# Designing a minibinder for an alpha/beta hydrolase

A histidine on a loop stands out in this site, near a strand and a helix rich in nonpolar side chains. The target is an alpha/beta hydrolase from Alphaproteobacteria, possibly one domain of it. Every structure and binding effect described here is predicted by computation, not measured.

Target: MLRDQLNANPANAPLLIEADEAITTLERGERVNLNALNPALRPLFAKEVQGFLIDAFAYDPAALIAETPVPVLIVQGMRDLQVSDTDAHRLADTAPEATLFLLPDVNHVLKVVSSDQTADNIAAYANPDLPIAQGVVDAVMQFIEQIDE

Starting binder, 74 residues: MAFFFAASPDGSRVTVKVVDAEGRIYDRQSFRVNSERLRRAAPARALRASPDADDASFEALEELLDEVAERMRQ

A model of the two together, with the target as the first chain:
Amino acid sequence: MLRDQLNANPANAPLLIEADEAITTLERGERVNLNALNPALRPLFAKEVQGFLIDAFAYDPAALIAETPVPVLIVQGMRDLQVSDTDAHRLADTAPEATLFLLPDVNHVLKVVSSDQTADNIAAYANPDLPIAQGVVDAVMQFIEQIDE
Amino acid sequence: MAFFFAASPDGSRVTVKVVDAEGRIYDRQSFRVNSERLRRAAPARALRASPDADDASFEALEELLDEVAERMRQ
Repeated sequence: MLRDQLNANPANAPLLIEADEAITTLERGERVNLNALNPALRPLFAKEVQGFLIDAFAYDPAALIAETPVPVLIVQGMRDLQVSDTDAHRLADTAPEATLFLLPDVNHVLKVVSSDQTADNIAAYANPDLPIAQGVVDAVMQFIEQIDE
Repeated sequence: MAFFFAASPDGSRVTVKVVDAEGRIYDRQSFRVNSERLRRAAPARALRASPDADDASFEALEELLDEVAERMRQ
């Protein structure tokens, strides 16, 4: 995510190597020295932002779910353009008590998209006439009912 | 997207948490339950909503949870 944001802004191109090294340092749980950092990068890596990023990078969602003693439902839309079904399978493999539902034709915002065209998929994000996919609603209802058993 | 349900401290409610691709967990809504299984589970207090959270996915989650809540009232 952060690397993608930097790559998407052409003004960051001369600084990408230094920014990538800084991100890698934070991924190890280590702080970046702001005084040694290129001044153009300092707002991106301010002290408070670094603390947030270190905490975020240390998160392992598979380990967190495996350590959580409550029921877990994993729902994956197979037309999700932003989250891969590989991530959903990895989560399910590390938390074998979790329930995994794979929903064909469901996208990132939990709506049914019958087209494989990316433009139609993204158009559904803001379409008020498209309801949340009933398969998702049914899965959550079934999951809550299982909790009561 | 993954949903993550956690018990309230007294076990009378379940809180829906969303796990995004980066593993960030968000608290959104709770539902009343009468579950012995949930009462025995240790409460999980996941991280707060990320400031970088995708607004479209949060709106979709709110619509989903509103629909679930409506069906539970029926």

That histidine is target His108. Each trial makes substitutions in the parent, the best binder so far, which stays in place unless a variant improves on it.

## p.Ile25Val + p.Pro51Ala

What do these substitutions do to binding? They are predicted to weaken it. Binder loop residue Ile25 rests against target Leu64, while Pro51 has no lasting partner. The variant cannot be placed reliably; a shorter side chain or a looser loop could be responsible.

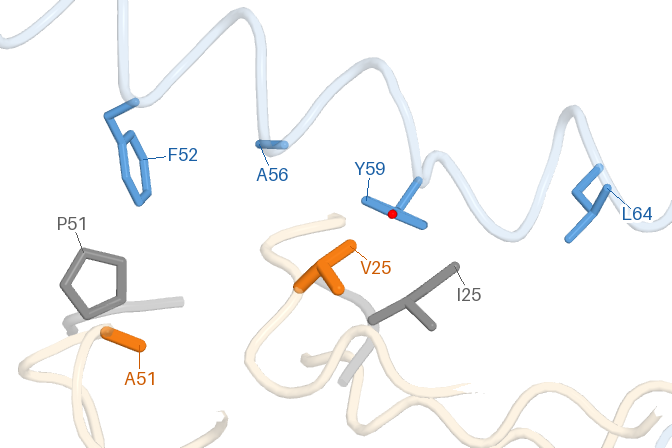
p.Ile25Val + p.Pro51Ala near target Tyr59 and Leu64, with old side chains gray, new ones orange and target residues blue. The close-ups each come from a single predicted structure, whose polar contacts are dashed; a bond that most other predictions lack is treated as absent in the text.

## p.Gly23Val + p.Arg71Val

Is this pair expected to increase affinity? No; a decrease is expected, and the binder's placement becomes uncertain. Binder Gly23 only grazes the target, but helical Arg71 hydrogen-bonds to target Gln134, forms a salt bridge with Asp138 and lies against Val137 and Met141. Valine lacks that reach and charge, a plausible cost.

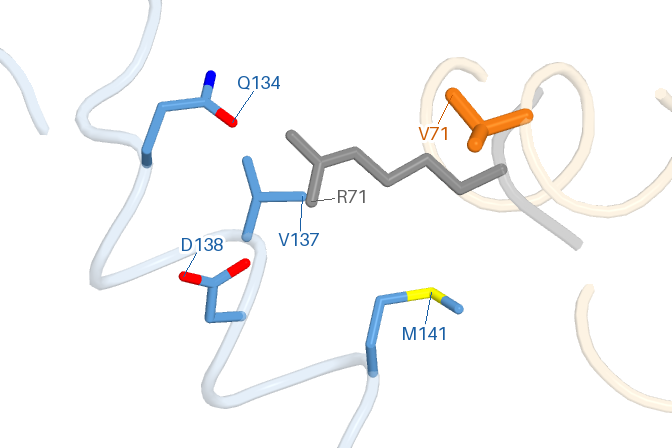
p.Arg71Val, overlaid on the parent's pose, near target Gln134, Val137, Asp138 and Met141.

## p.Phe4Thr + p.Arg37Met + p.Arg71Tyr

Will these let the binder engage the target more strongly? No, less strongly, the prediction says, with no dependable pose. Binder Phe4, on the first strand, gives up the ring that meets target Val72, and Arg71 again loses its charge. Either may matter more than peripheral Arg37.

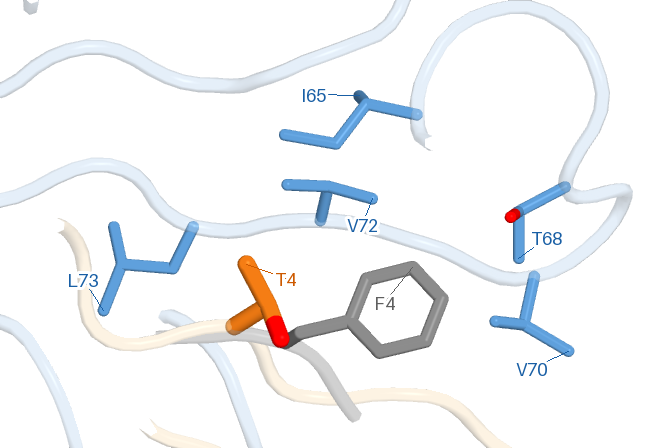
p.Phe4Thr, overlaid on the parent's pose, near target Ile65, Val70 and Val72.

## p.Ala2Val + p.Phe5Tyr + p.Leu47Val

How is the thermodynamic favourability of binding affected? It is essentially unaffected in the model. In a shifted pose, binder Val2 gains target Ile74 and Leu91, but Tyr5 keeps only Phe143 from the nonpolar patch that Phe5 covers. Gains and losses may cancel. Binder position 47 stays unengaged.

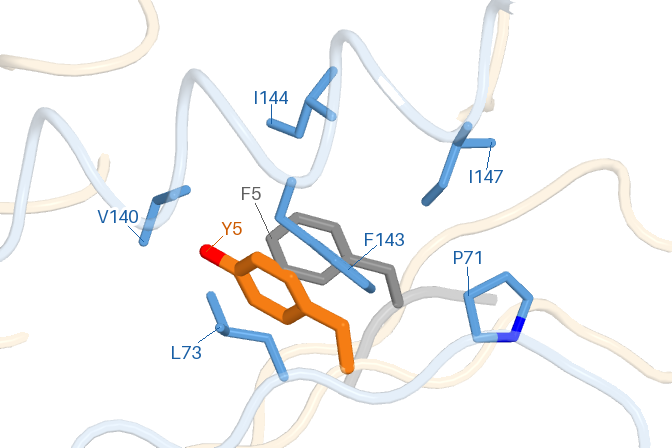
p.Phe5Tyr near target Leu73, Val140, Phe143 and Ile144.

## p.Phe4Tyr + p.Asn34Ser

Is complex formation favoured or disfavoured by this pair? Neither, as computed. The pose moves, and binder Tyr4 reaches target Pro61, Ile74 and Leu91 besides Val72, while Ser34 loses Asn34's backbone hydrogen bond to target Asp148. A second kind of aromatic ring seems tolerated at position 4.

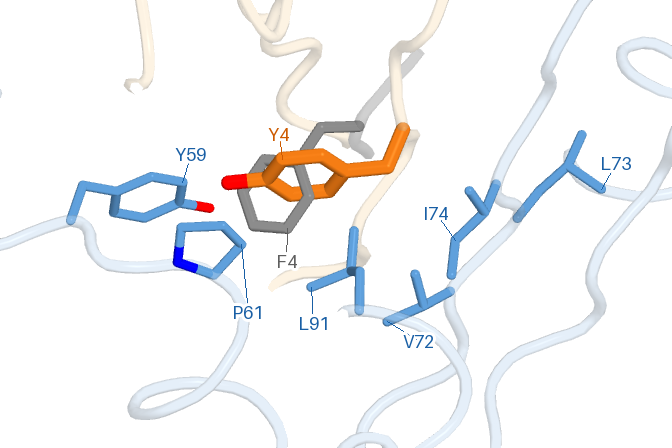
p.Phe4Tyr, with the parent overlaid on the new pose, near target Pro61, Val72, Ile74 and Leu91.

## p.Arg24Asn + p.Asp54Glu

What do these loop substitutions do to binding? They weaken it in the prediction, leaving the pose unresolved. Binder Arg24 has no steady partner, whereas Asp54 hydrogen-bonds to target His108. Glutamate keeps the charge, but its extra length might misplace the carboxylate.

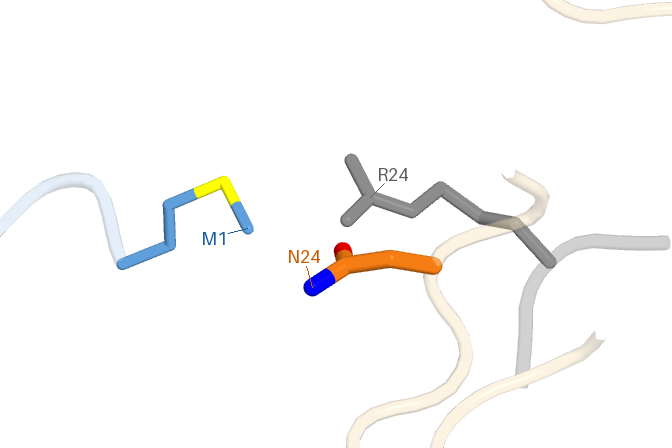
p.Arg24Asn, overlaid on the parent's pose, near target Met1.

## p.Phe5Leu + p.Gly23Ala

Is this pair expected to increase affinity? No; little change is expected. As the pose shifts, binder Leu5 keeps target Leu73, Val140 and Phe143, loses Ile144 and pairs its backbone with Leu73. Binder Ala23 remains marginal. This patch apparently does not require a ring.

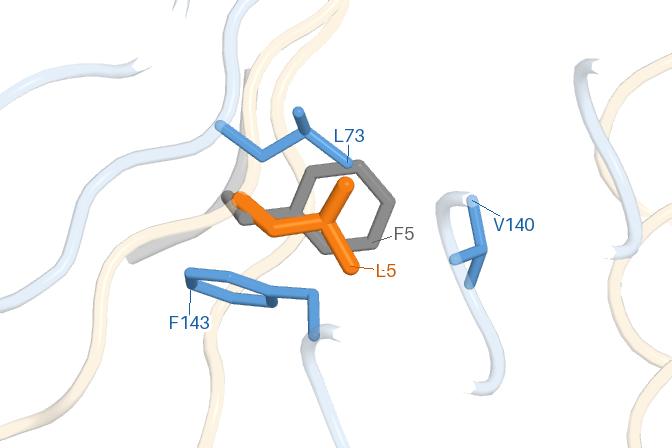
p.Phe5Leu, with the parent overlaid on the new pose, near target Leu73, Val140 and Phe143.

## p.Leu47Val + p.Ser50Phe

Will these let the binder engage more strongly? No, about as strongly in the model. Binder Ser50 only brushes target Phe52, and neither new loop residue finds a lasting partner. Nonpolar bulk presumably offers little without a surface to bury it against.

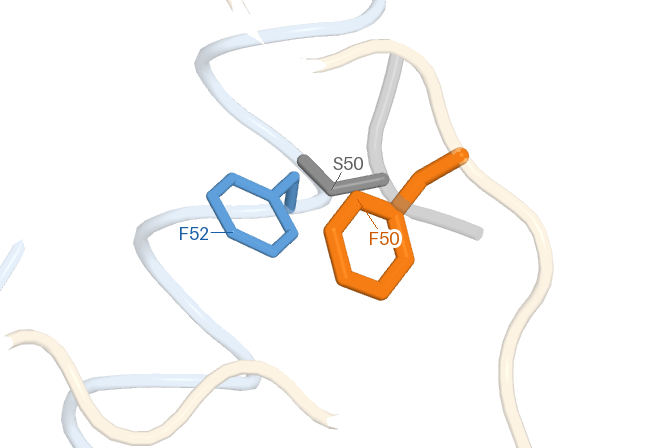
p.Ser50Phe near target Phe52.

## p.Ala2Met + p.Ala21Phe + p.Ile25Trp

How do these larger side chains affect the favourability of binding? The computed value hardly moves, although the pose does. Binder Met2 reaches target Ile74, Gln76, Asp87 and Ala88. In the binder's loop, Phe21 trades target Val83 for Gln82 and Trp25 loses Leu64, perhaps offsetting that gain.

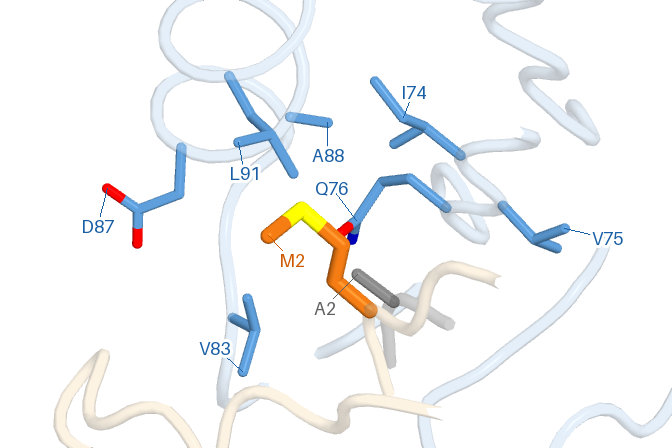
p.Ala2Met, with the parent overlaid on the new pose, near target Ile74, Gln76, Asp87 and Ala88.

## p.Phe5Leu + p.Ala6Arg

Is complex formation favoured or disfavoured here? Favoured, by prediction, and this variant becomes the parent. The pose shifts, with the backbones of binder Leu5 and Phe3 bonding to target Leu73 and Val75, like neighbouring strands in a sheet.

Where binder Ala6 only skims target Val70, Arg6 lies along Ala56, Tyr59, Val70 and Val72 and forms a salt bridge with Asp55. Leu5 brings no gain alongside Ala23, which suggests a role for Arg6, though it is never tested alone.

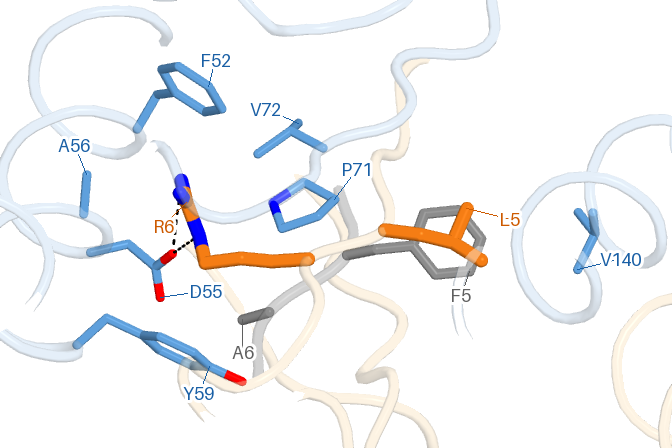
p.Phe5Leu + p.Ala6Arg, with the previous parent overlaid on the new pose, near target Asp55, Tyr59, Val72 and Val140.

## p.Phe4His + p.Leu5Asn + p.Lys17His

What do these do to binding? They greatly weaken predicted binding, and no reliable pose emerges. Binder Phe4 and Leu5 occupy nonpolar patches around target Val72 and Val140, where polar replacements would be costly to bury. Replacing binder Lys17 also removes the charge that pairs with target Asp55.

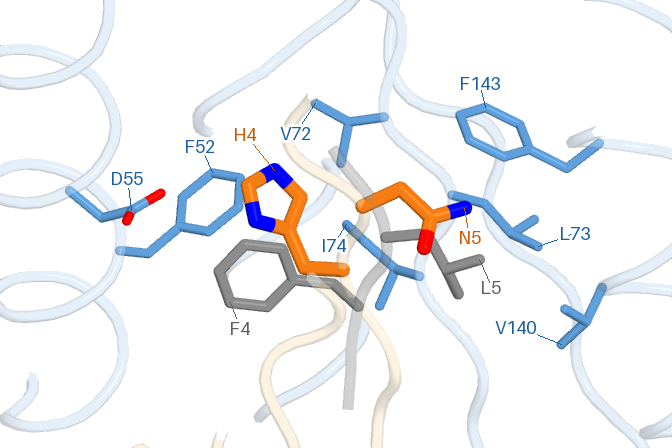
p.Leu5Asn + p.Phe4His, overlaid on the parent's pose, near target Val72, Leu73, Val140 and Phe143.

## p.Ala2Leu + p.Gly11Arg + p.Ala56Glu

Are these expected to increase affinity? Yes, an increase is expected, and all three enter the parent. Binder Leu2 settles against target Gln76, Val83, Asp87 and Ala88, and Arg11 against Pro71 and Ile147, where the smaller originals make only glancing contact. Binder Glu56 stays marginal. Filling space at both ends of the strand may help, although Val2 and Met2 bring no gain in their combinations.

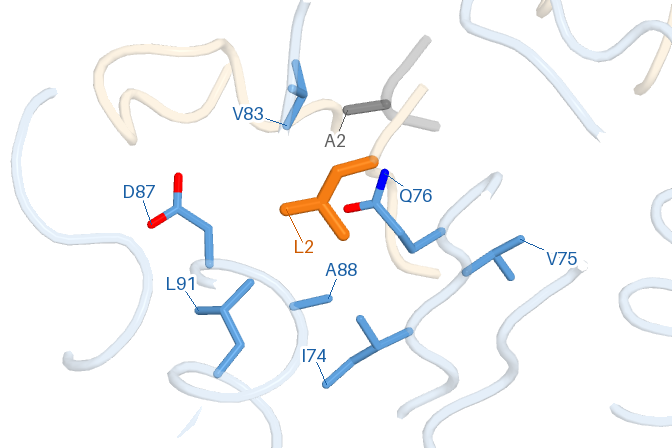
p.Ala2Leu near target Gln76, Val83, Asp87 and Ala88.

## p.Arg11Gln + p.Ser35His

Will this pair let the binder engage more strongly? No, about as strongly, as modelled. Binder Gln11 keeps target Ile147 but loses Pro71, and His35 loses Ser35's backbone hydrogen bond to target Asp148. Neither these loop contacts nor the charge at position 11 appears essential.

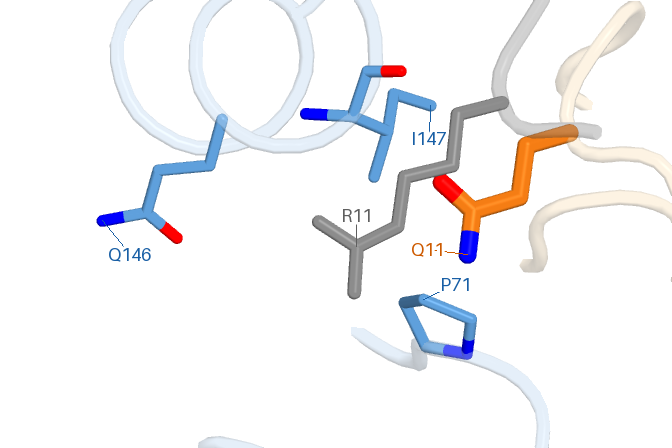
p.Arg11Gln near target Pro71 and Ile147.

## p.Ala7Leu + p.Val68Ala

How is the favourability of binding affected? It falls steeply in the prediction, and the pose becomes uncertain. Binder Ala7 bonds through its backbone to target Pro71 and sits against Ile147, so leucine may crowd the strand. Shrinking helical Val68 could leave a gap over target Val137, Val140 and Met141.

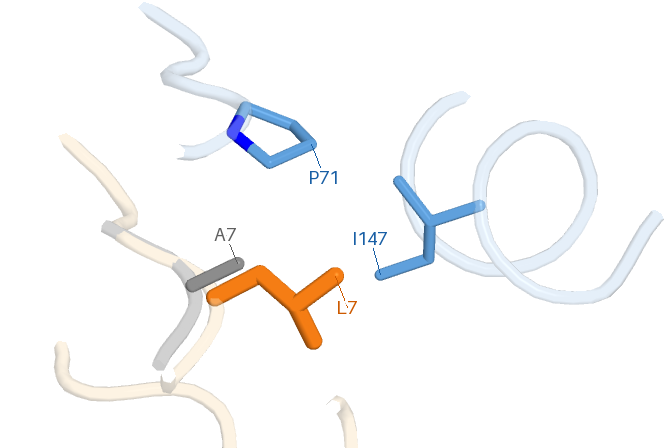
p.Ala7Leu near target Pro71 and Ile147.

## p.Phe3Tyr + p.Gly23Arg

Is complex formation favoured or disfavoured by this pair? Strongly disfavoured, as computed. Binder Tyr3 keeps its backbone bond to target Val75 and its contact with Leu110, but loses side-chain contact with Val75, Val136 and Val140. Its hydroxyl may not suit this nonpolar pocket. Binder Met1 also loses backbone bonds to target Gly77 and Asn107, and Arg23 approaches target Arg90, inviting repulsion.

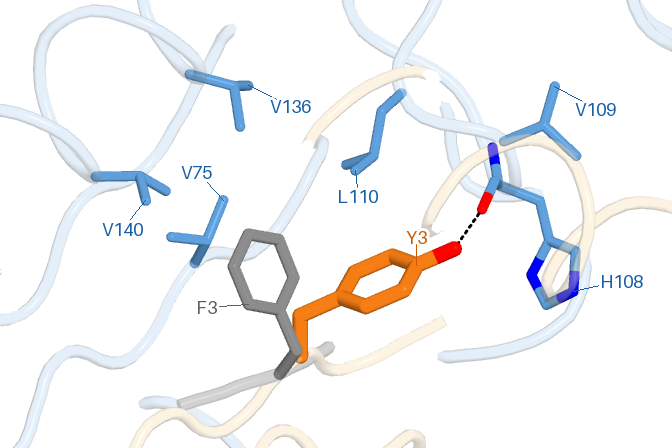
p.Phe3Tyr near target Val75, Leu110, Val136 and Val140.

## p.Leu5Arg + p.Val14Trp + p.Arg48Asn

What do these do to binding? They sharply weaken it in the model, with no trustworthy placement. Binder Leu5 and Val14 both touch target Phe143, so a buried charge and an oversized ring are both plausible causes. Binder Arg48 has no steady contact to lose.

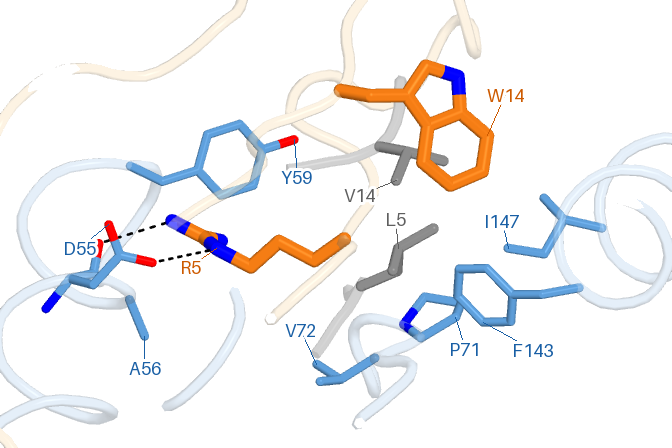
p.Leu5Arg + p.Val14Trp near target Pro71, Val72 and Phe143.

## p.Arg6Tyr + p.Ser57Asp + p.Leu61Asp

Are these expected to increase affinity? No; a large decrease is expected, and the pose is undetermined. Binder Arg6, now paired with target Asp20, loses its charge, and Ser57 becomes acidic beside target His108. Binder Leu61 has no regular target contact, but aspartate there might destabilise the helix.

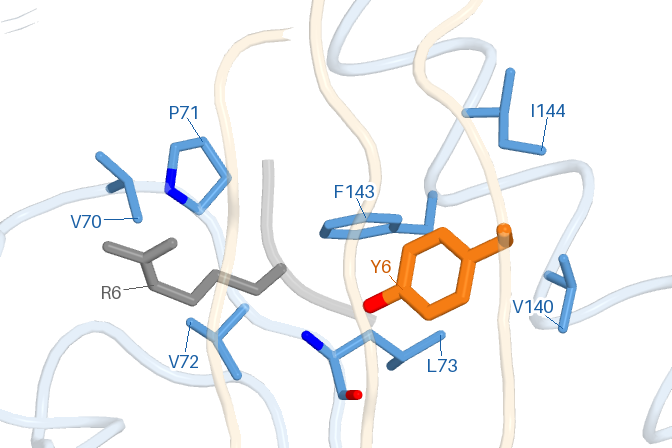
p.Arg6Tyr, overlaid on the parent's pose, near target Val70, Pro71 and Val72.

## p.Asp27Arg + p.Glu36Gly

Will this pair let the binder engage more strongly? Yes, more strongly by prediction, and both join the parent. Neither original residue holds the target, nor does binder Arg27, but Gly36 makes a backbone hydrogen bond to target Asp148. Glycine may let the loop turn closer while removing a like charge. Other contacts disappear, including binder Asp54's bond to target His108, so the explanation is incomplete.

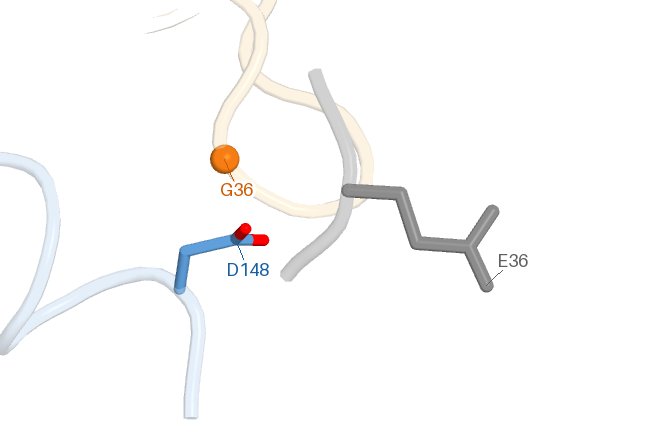
p.Glu36Gly near target Asp148.

## p.Arg45His + p.Glu56Asp + p.Ala60Gln

How do these affect the favourability of binding? It is predicted to go down. Binder His45 loses Arg45's hydrogen bond to the backbone of target Arg28, despite relieving their like-charge proximity. The shorter binder Asp56 only grazes target Tyr125, which Glu56 leans against. These losses may outweigh binder Gln60's added contact with target Ile132.

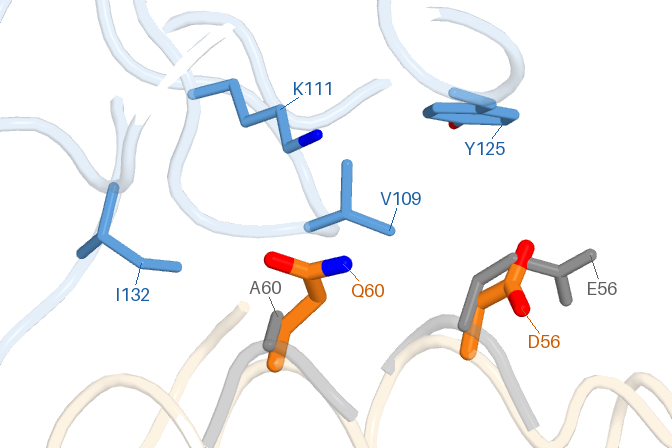
p.Ala60Gln + p.Glu56Asp near target Val109, Tyr125 and Ile132.

## What this target wants

The best design carries p.Ala2Leu + p.Phe5Leu + p.Ala6Arg + p.Gly11Arg + p.Asp27Arg + p.Glu36Gly + p.Ala56Glu. Its interface is confidently modelled, and it is predicted to bind far better than the starting binder.

Final binder: MLFFLRASPDRSRVTVKVVDAEGRIYRRQSFRVNSGRLRRAAPARALRASPDADDESFEALEELLDEVAERMRQ

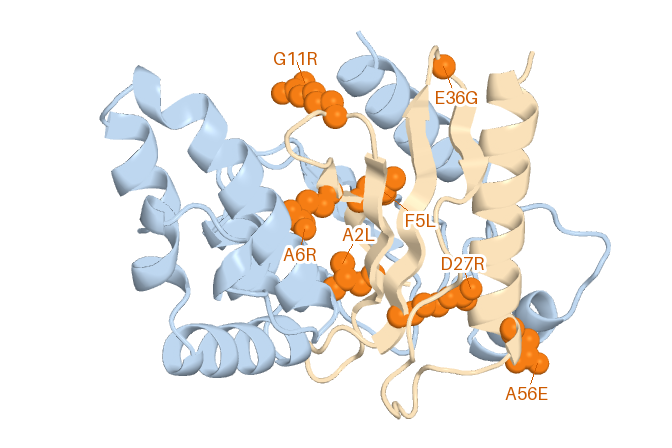
The final complex, with the target pale blue, the binder pale orange and side chains that differ from the start as orange spheres.

Because substitutions come in groups, each positional preference is an inference. The predictions favour a binder strand whose residues 3, 5 and 7 pair their backbones with target Val75, Leu73 and Pro71. Along it they favour leucine at 2, phenylalanine at 3, an aromatic ring at 4, leucine at 5, arginine at 6 and a small residue at 7. Arg6 ends up against target Val70 and Val72 without a salt bridge, so its length may matter as well as its charge.

On the binder's helix, they favour nonpolar Leu64, Val68 and Met72 over the surface running from target Val136 to Ile144, with Arg71 reaching target Gln134 and Asp138. In the binder's loops, a long side chain at 11 and glycine at 36 accompany predicted gains.

The predictions argue against strongly polar side chains at binder positions 4 and 5, a hydroxyl at 3, extra bulk at 7 or 14, a smaller residue at 68, loss of Arg71, and positive charge beside target Arg90.